Q: The target is a nuclear transport factor 2 family protein from Enterobacteriaceae, possibly one domain of it.
Target sequence: MNTVSANLVIVRNEWYNAFYYADTEQLAYLQTEWFLSTNGQKFLTKEIQLKRILENKENIVKLKRSESDLQIREFKNIACVTGRAAIHDGDNITQTNFIENWIKINGKWKIQFISFESE
Starting binder: MRRRRRRRRRRRRRRRSYREILLRQFDSMSEFIEAMRPKSDPDWRELWEEILEFLSEVKAELM
Everything said here about structure or binding is a model's computed prediction; no assay has measured any of it. The starting binder is the first working design. Take the Phe32Asn + Phe54Leu mutant, with one swap on the binder's helix 2 and one on helix 3. Is it correct to say that it outperforms the working design in predicted binding?

A: Incorrect; it is predicted to underperform, so the working design stays as it is. Binder Phe32 sits against target Trp34, Leu36 and Phe113, while binder Phe54 spans target Arg73, Glu74, Phe75, Ile78, Ala79 and Cys80. The mutant's own placement is too uncertain to read new contacts from. A likely reason is that polar Asn and smaller Leu fill these greasy sites less well than Phe, but the two swaps can't be separated.

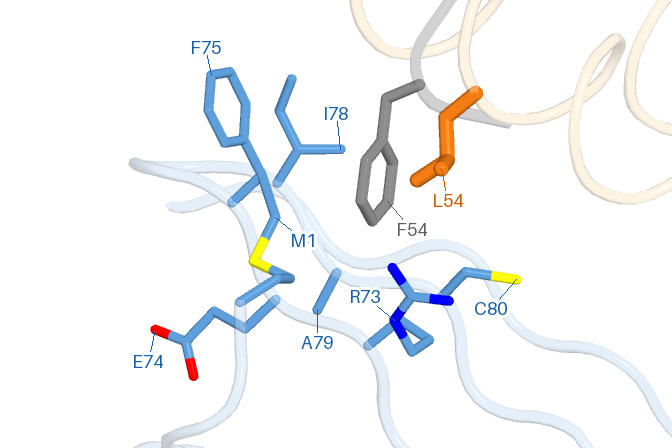
Binder Phe54Leu laid onto the earlier design's pose, with the old side chain gray, the new one orange and target residues Arg73, Phe75, Ile78 and Cys80 among those in blue. These views use one predicted model apiece and draw its polar contacts as dashes; a bond that most other predictions lack is treated as absent in the text.

Q: Next, Phe26His + Met29Glu + Phe54Leu, from the same working design. Positions 26 and 29 are on helix 2. Is this a gain-of-affinity combination?

A: No, predicted affinity falls, and none of the three is kept. In the working design, binder Phe26 contacts target Cys80, Thr82 and Ile99, and binder Met29 contacts target Ile99, Asn101 and Phe113. Phe54 has the broad contact already described. The model gives no dependable position for the replacements. Glu29 would bring a negative charge to a largely nonpolar spot, which may hurt, though any of the three could be responsible.

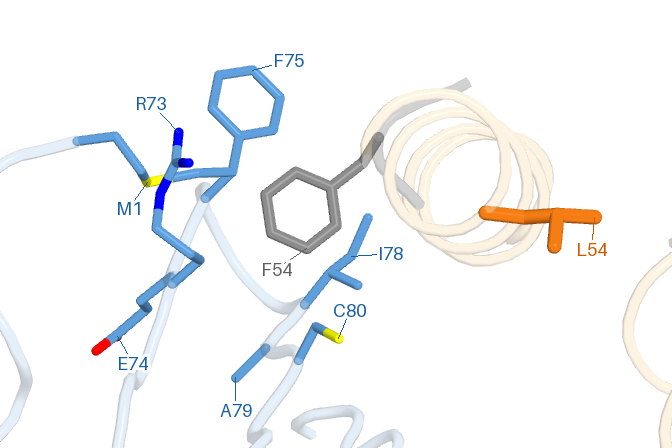
Binder Phe54Leu laid onto the earlier design's pose, near target Arg73, Glu74, Phe75, Ile78, Ala79 and Cys80.

Q: Suppose Phe26Arg + Glu61Asp were introduced into the binder, on helices 2 and 3. What would happen to its binding?

A: It would probably weaken, according to the prediction, and the working design is unchanged. Phe26 gives up its nonpolar contact with target Cys80, Thr82 and Ile99 for a long, charged Arg. Glu61 forms a salt bridge with target Arg73; Asp keeps the negative charge on a shorter side chain. Where the new residues settle is unclear. The charge at position 26 is a plausible cause, but the pair leaves that unproven.

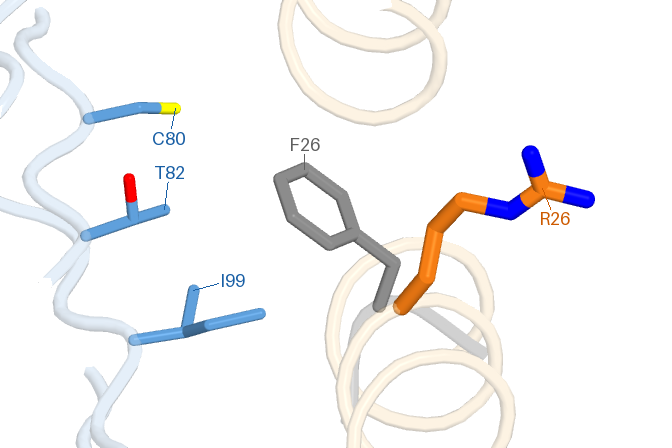
Binder Phe26Arg beside target Cys80, Thr82 and Ile99.

Q: Now Tyr18Leu + Phe26Tyr + Ser40Arg. Position 18 is on helix 2 and position 40 is in a loop. Is this mutant expected to keep, gain or lose binding to the target?

A: It is likely to lose binding, so all three swaps are dropped. Binder Tyr18 contacts target Arg84 and Asn97, Phe26 has its usual three partners, and Ser40 has no steady contact with the target. The mutant's interface isn't resolved reliably. Tyr26 keeps an aromatic ring but adds a polar hydroxyl, which may not suit the site; the loss could equally come from position 18 or 40.

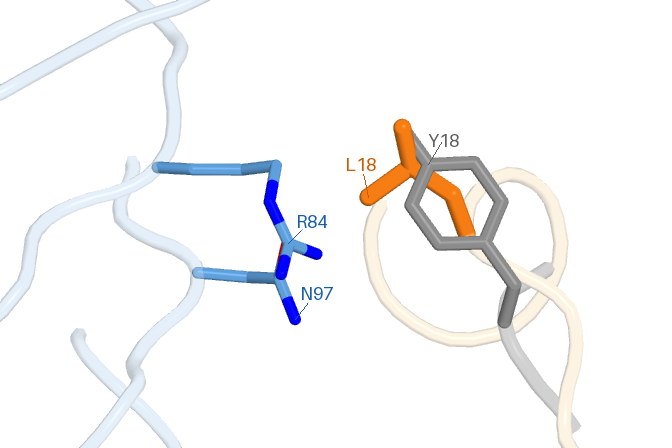
Binder Tyr18Leu beside target Arg84 and Asn97.

Q: Consider Ser40Gly + Ile51Val + Leu62Val, the last two on helix 3. Is binding to the target preserved in this mutant?

A: Yes, it is predicted to be essentially preserved, though without a gain the swaps are not carried forward. Binder Ile51 touches target Ile78 and Ile103; the smaller Val51 keeps Ile78 and loses Ile103. Leu62 only grazes target Gln71, and Val62 has no steady contact there. Position 40 has none before or after. The losses are small, which fits an outcome that hardly moves.

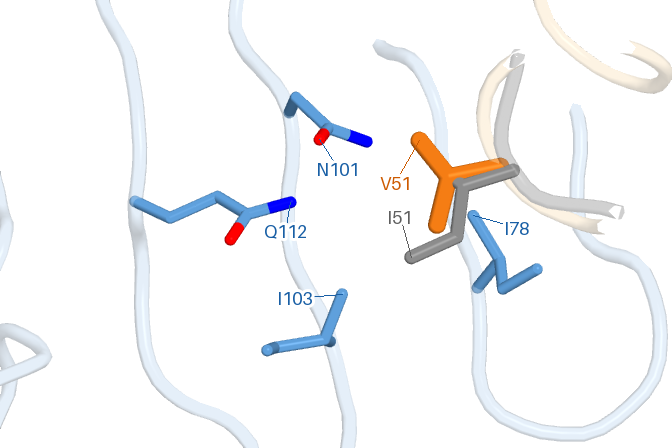
Binder Ile51Val beside target Ile78, Asn101, Ile103 and Gln112.

Q: Should I expect Phe26Glu + Ile33Val, both on helix 2, to boost binding?

A: No, expect a predicted decline; the working design stands. Phe26 contacts target Cys80, Thr82 and Ile99, whereas Ile33 makes only slight contact with target Asn101 and Gln112. The new side chains can't be placed with confidence. The likelier problem is Glu26, which puts a negative charge where a nonpolar ring had been, but Val33 isn't cleared by this result.

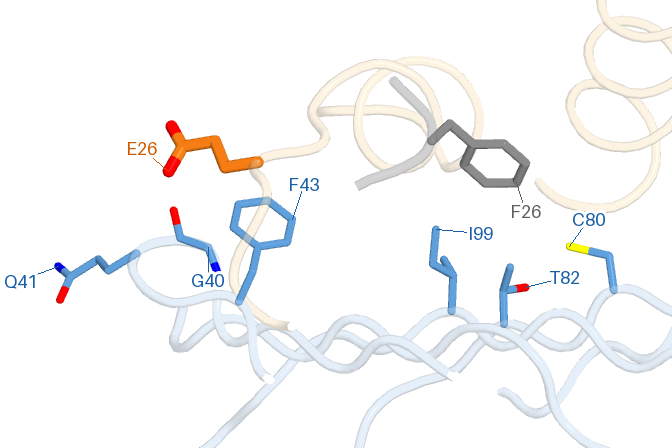
Binder Phe26Glu laid onto the earlier design's pose, near target Gly40, Gln41, Phe43, Cys80, Thr82 and Ile99.

Q: Then Arg24Phe + Ile51Leu + Leu62Ile, with position 24 on helix 2 and the others on helix 3. Is it correct to say that this mutant outperforms the working design?

A: Incorrect; the prediction has it underperforming, and nothing is carried forward. Binder Arg24 forms a salt bridge with target Glu117, Ile51 contacts target Ile78 and Ile103, and Leu62 merely brushes Gln71. No trustworthy contacts emerge for the mutant. Phe24 has no positive charge to pair with Glu117, which probably costs something, though Leu51 and Ile62 came along with it.

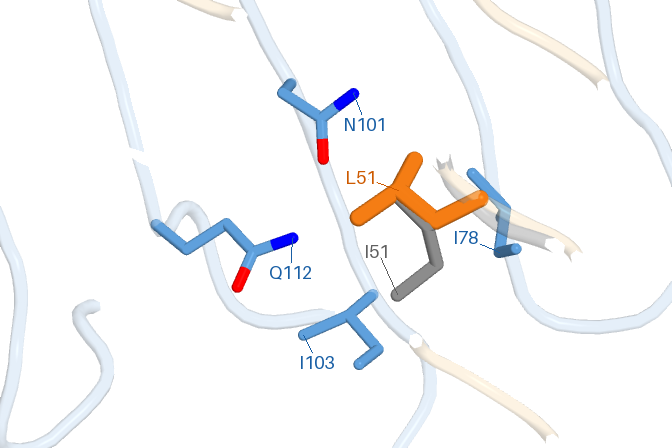
Binder Ile51Leu beside target Ile78, Asn101, Ile103 and Gln112.

Q: Is Phe26Ile + Phe54Tyr a gain-of-affinity pair?

A: No, it reduces predicted affinity, and the working design keeps Phe at both positions. Phe26 covers target Cys80, Thr82 and Ile99; Phe54 covers the stretch from target Arg73 to Phe75 and from Ile78 to Cys80. The replacements have no settled modelled position. Ile26 stays nonpolar but lacks the ring, while Tyr54 keeps the ring and adds a hydroxyl. Either change may matter, and this mutant can't say which.

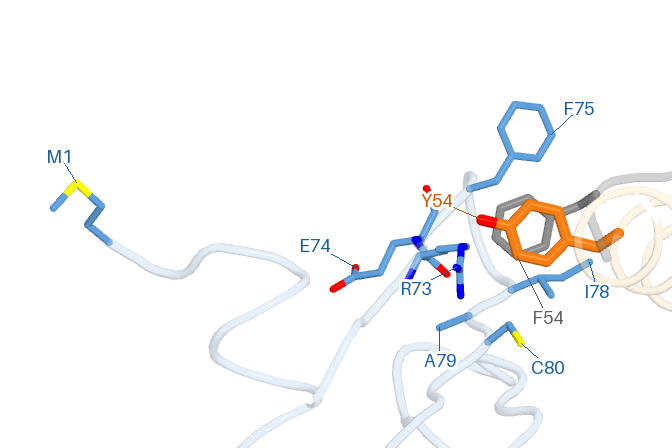
Binder Phe54Tyr beside target Arg73, Glu74, Phe75, Ile78, Ala79 and Cys80.

Q: Suppose Gln25Met + Phe32Leu + Phe54Gln were introduced, two on helix 2 and one on helix 3. What would happen to binding?

A: It would probably weaken in the model's view, so the swaps go no further. Binder Gln25 hydrogen-bonds to the backbone of target Asn97 and Ser115 and also contacts Ile99 and Glu117. Phe32 and Phe54 hold their nonpolar sites. The new arrangement is uncertain. Polarity looks mismatched at two places, with Met25 unable to replace Gln's side-chain hydrogen bonds and Gln54 polar where Phe was not; the shares of blame are unknown.

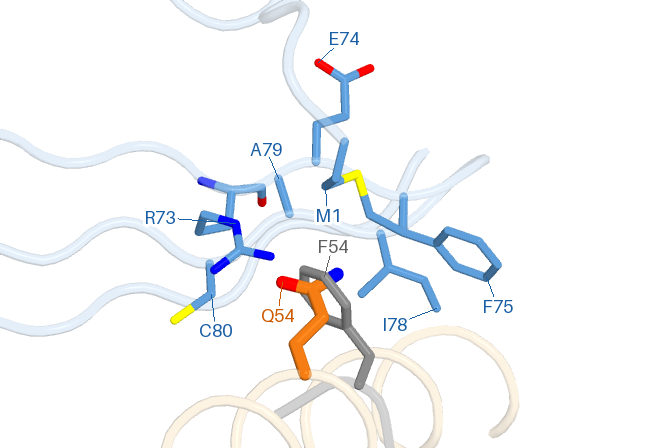
Binder Phe54Gln laid onto the earlier design's pose, near target Arg73, Glu74, Phe75, Ile78, Ala79 and Cys80.

Q: Now Ser28Asp + Phe32Leu + Ser40Leu, two on helix 2 and one in the loop. Is the mutant expected to keep, gain or lose binding?

A: It is likely to lose binding, and the working design is retained. Binder Ser28 lightly touches target Phe43 and Phe113, Phe32 lies against target Trp34, Leu36 and Phe113, and Ser40 has no steady partner. The mutant's contacts can't be read reliably. Asp28 would set a negative charge near two aromatic residues, and Leu32 lacks a ring; either is a possible cause.

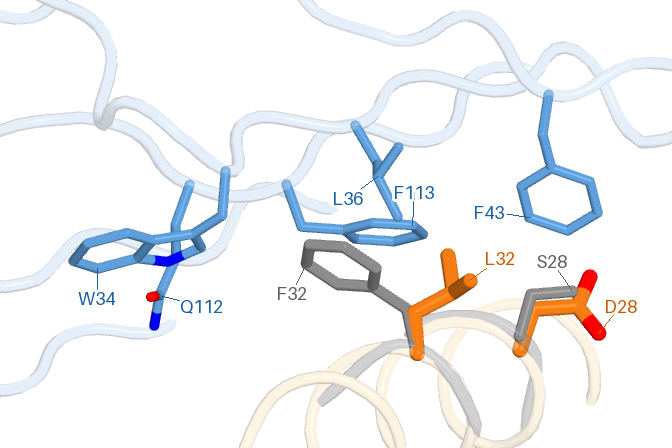
Binder Ser28Asp and Phe32Leu beside target Trp34, Leu36, Phe43, Gln112 and Phe113.

Q: Is binding to the target preserved in the Leu47Met + Glu50Tyr mutant, where both swaps are on helix 3?

A: No, it is predicted to be reduced, so neither swap is adopted. Leu47 makes only marginal contact with target Ile78, but binder Glu50 forms a salt bridge with target Lys76. The model doesn't fix the new side chains firmly. Tyr50 has no negative charge to offer Lys76, which is the more obvious loss, though Met47 remains a possible contributor.

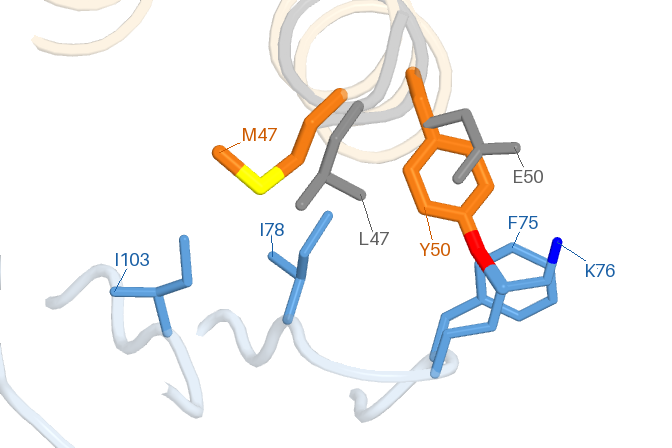
Binder Leu47Met and Glu50Tyr beside target Phe75, Lys76, Ile78 and Ile103.

Q: Should I expect Gln25Trp + Phe54Tyr to boost binding?

A: No, expect a predicted decline, with the working design unchanged. Gln25 makes hydrogen bonds to the backbone of target Asn97 and Ser115, and Phe54 covers its six target residues. The altered interface isn't defined well enough to compare. Trp25 is far larger than Gln and may not fit the same space. Tyr54 appears here with a different partner from before, so its own effect is still not isolated.

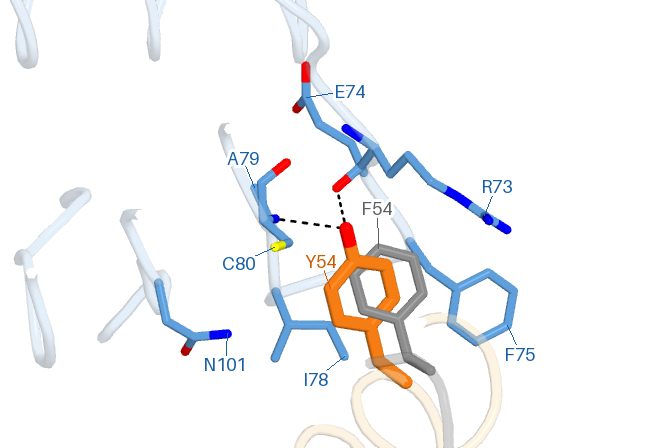
Binder Phe54Tyr beside target Arg73, Glu74, Phe75, Ile78, Ala79, Cys80 and Asn101.

Q: Is it correct to say that the Phe32Asp + Leu55Arg mutant, changed on helices 2 and 3, outperforms the working design?

A: Incorrect; it is predicted to underperform, and both original residues stay. Phe32 meets target Trp34, Leu36 and Phe113, and binder Leu55 meets target Cys80. The model offers no firm picture of the replacements. Both swaps place a charge where a nonpolar side chain had been, a probable penalty at either site, but not one that can be divided between them.

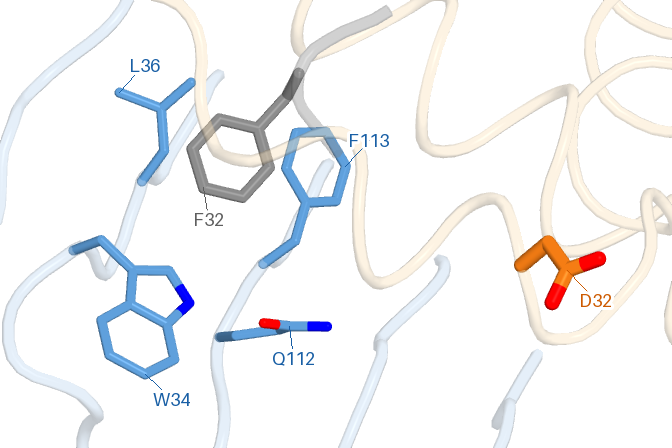
Binder Phe32Asp laid onto the earlier design's pose, near target Trp34, Leu36, Gln112 and Phe113.

Q: Is Glu50Thr + Phe54Met + Val58Ser, all on helix 3, a gain-of-affinity combination?

A: No, predicted affinity drops, and the working design is kept. Three neighboring contacts are disturbed together: Glu50's salt bridge with target Lys76, Phe54's broad nonpolar contact, and binder Val58's contact with target Arg73 and Cys80. The resulting pose is unreliable. Losing the charge at position 50 is one likely cost, but a ringless Met54 and a small, polar Ser58 could each add to it.

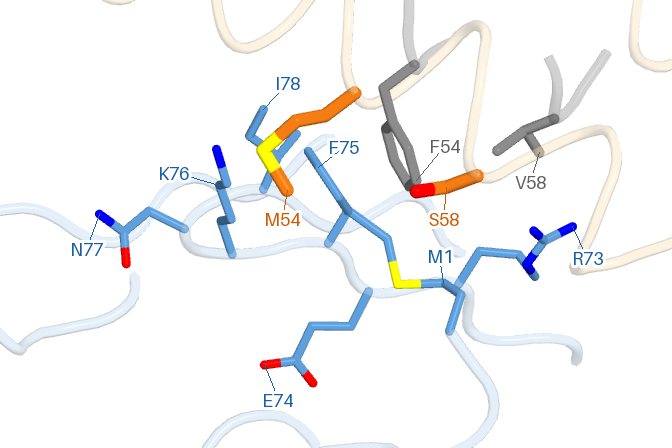
Binder Phe54Met and Val58Ser laid onto the earlier design's pose, near target Arg73, Glu74, Phe75, Lys76, Asn77 and Ile78.

Q: Suppose Met29Trp + Val58Tyr were introduced, one on helix 2 and one on helix 3. What would happen to binding?

A: It would probably weaken, by the same kind of prediction, and neither swap is retained. Met29 contacts target Ile99, Asn101 and Phe113; Val58 contacts target Arg73 and Cys80. New contacts can't be assigned with confidence. Both replacements are much bulkier than the originals, so crowding is a reasonable suspicion at one site or both.

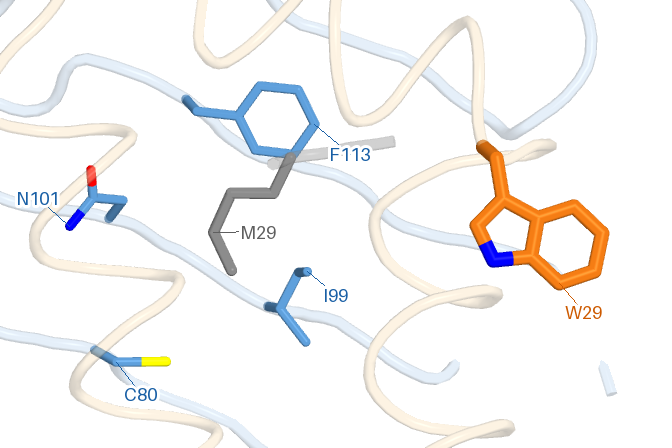
Binder Met29Trp laid onto the earlier design's pose, near target Cys80, Ile99, Asn101 and Phe113.

Q: Take Leu22Tyr + Gln25His, both on helix 2. Is the mutant expected to keep, gain or lose binding?

A: It is likely to lose binding, and the working design remains the start. Binder Leu22 just reaches target Ile99, while Gln25 has its hydrogen bonds to the backbone of target Asn97 and Ser115. The model is unsure where Tyr22 and His25 go. His is polar too, but its different shape may not preserve Gln's contacts; bulky Tyr22 is an equally open explanation.

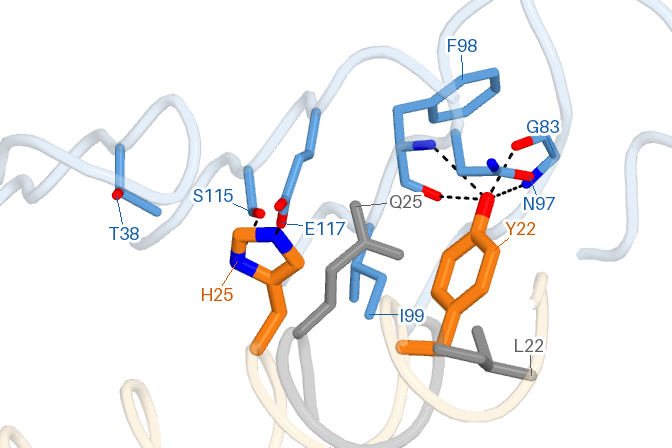
Binder Leu22Tyr and Gln25His beside target Thr38, Gly83, Asn97, Phe98, Ile99, Ser115 and Glu117.

Q: Next, Ile33Phe + Leu47Ile, on helices 2 and 3. Is binding to the target preserved?

A: Preserved and, by prediction, improved by a large margin. Both swaps are carried forward into a new working design. Ile33 had only grazed target Asn101 and Gln112; the larger Phe33 makes fuller contact with both. Ile47 still touches target Ile78 lightly and now reaches Ile103 as well. Elsewhere, binder Met36 loses target Trp34, and Leu55 and Val58 lose Cys80. Phe33's added size probably helps, but the contacts don't fully account for so large a gain, and the swaps aren't separated.

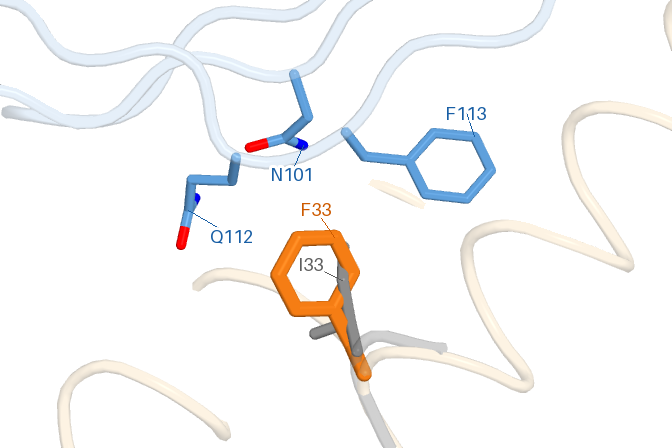
Binder Ile33Phe beside target Asn101, Gln112 and Phe113.

Q: Starting from that new working design, should I expect Phe32Tyr + Leu55Phe to boost binding?

A: No, expect a large predicted decline; the working design keeps Phe32 and Leu55. Tyr32 gains a hydrogen bond to the backbone of target Trp34 and still contacts Trp34 and Leu36, but loses Phe113. Phe55 contacts target Asn101 more fully than Leu55 did, and binder Met36 regains Trp34. On paper that is more gained than lost, so the contacts don't explain the size of the drop, nor which swap causes it.

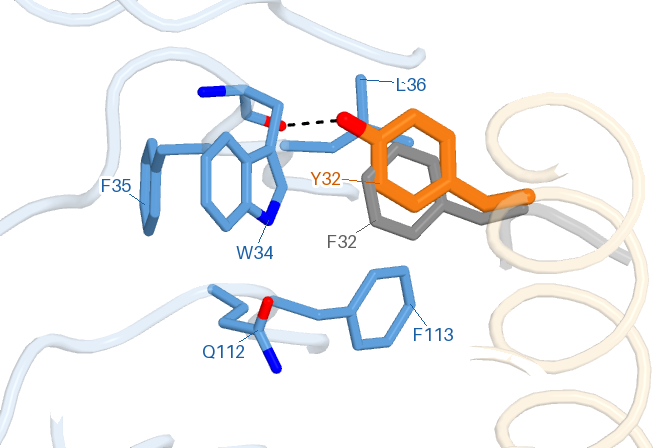
Binder Phe32Tyr beside target Trp34, Phe35, Leu36, Gln112 and Phe113.

Q: From the same working design, take Tyr18Arg + Ser40Gly + Val58Ile. Is it correct to say that this mutant outperforms it?

A: Correct; it is predicted to outperform it by a large margin, and all three swaps are carried forward. Binder Arg18 lies close to target Arg84, a like-charge pairing that should be unfavorable, yet it contacts both Arg84 and Asn97 and hydrogen-bonds to Asn97. The larger Ile58 holds target Arg73 and regains Cys80. Gly40 still has no steady contact, and Glu50 now also rests against target Lys76. The extra contacts probably help, but no single swap can claim the gain.

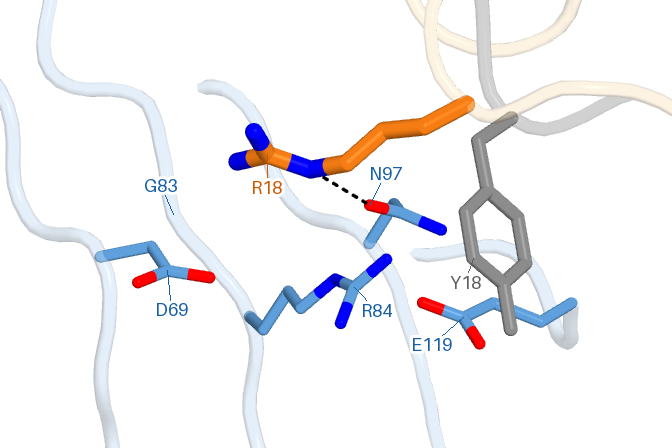
Binder Tyr18Arg beside target Asp69, Gly83, Arg84, Asn97 and Glu119.

Q: Which design is the overall best, and what does this target want from a binder?

A: The best by prediction is that last mutant. It differs from the start by Tyr18Arg, Ile33Phe, Ser40Gly, Leu47Ile and Val58Ile, and is predicted to bind far better.
Final binder: MRRRRRRRRRRRRRRRSRREILLRQFDSMSEFFEAMRPKGDPDWREIWEEILEFLSEIKAELM

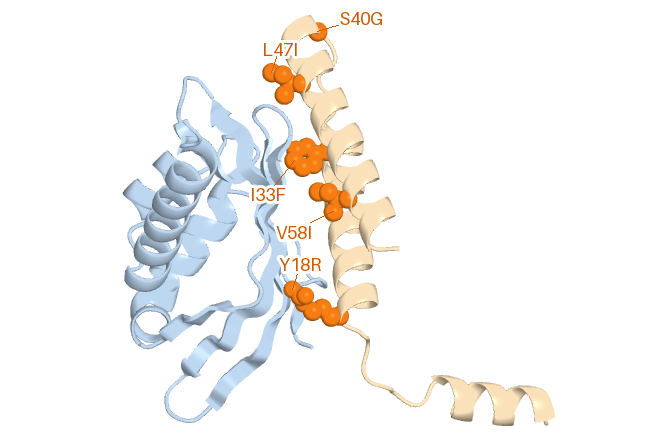
The whole final complex, with the target pale blue, the binder pale orange and the side chains that differ from the start as orange spheres.

The predictions favor a nonpolar core with polar and charged contacts around it. Binder Phe26, Phe32 and Phe54 appear to carry much of that core. Every replacement tried there, whether charged, polar, ringless or Tyr, sits in a mutant predicted to be worse, so keeping Phe is the safer choice, although none was tested alone. Met29 also looks best left alone, since Glu and Trp both appear in losing mutants.

Around the core, Gln25 suits the target backbone at Asn97 and Ser115; Met, Trp and His all came with losses. Arg24 facing target Glu117, Glu50 facing Lys76 and Glu61 facing Arg73 are charge pairs worth keeping.

Size matters at the edges. Phe at 33 and Ile at 58 belong to improved mutants, while Val33, Ser58 and Tyr58 belong to weaker ones. Arg at 18 is favored despite target Arg84 nearby, and Leu there is not. Position 51 tolerates Val, and position 40 accepts Gly.

What to avoid, then, is charge or polarity in the Phe sites, oversized side chains at 29 and 58, and the loss of a charge partner. Because every swap was tried in company, these are leanings rather than rules.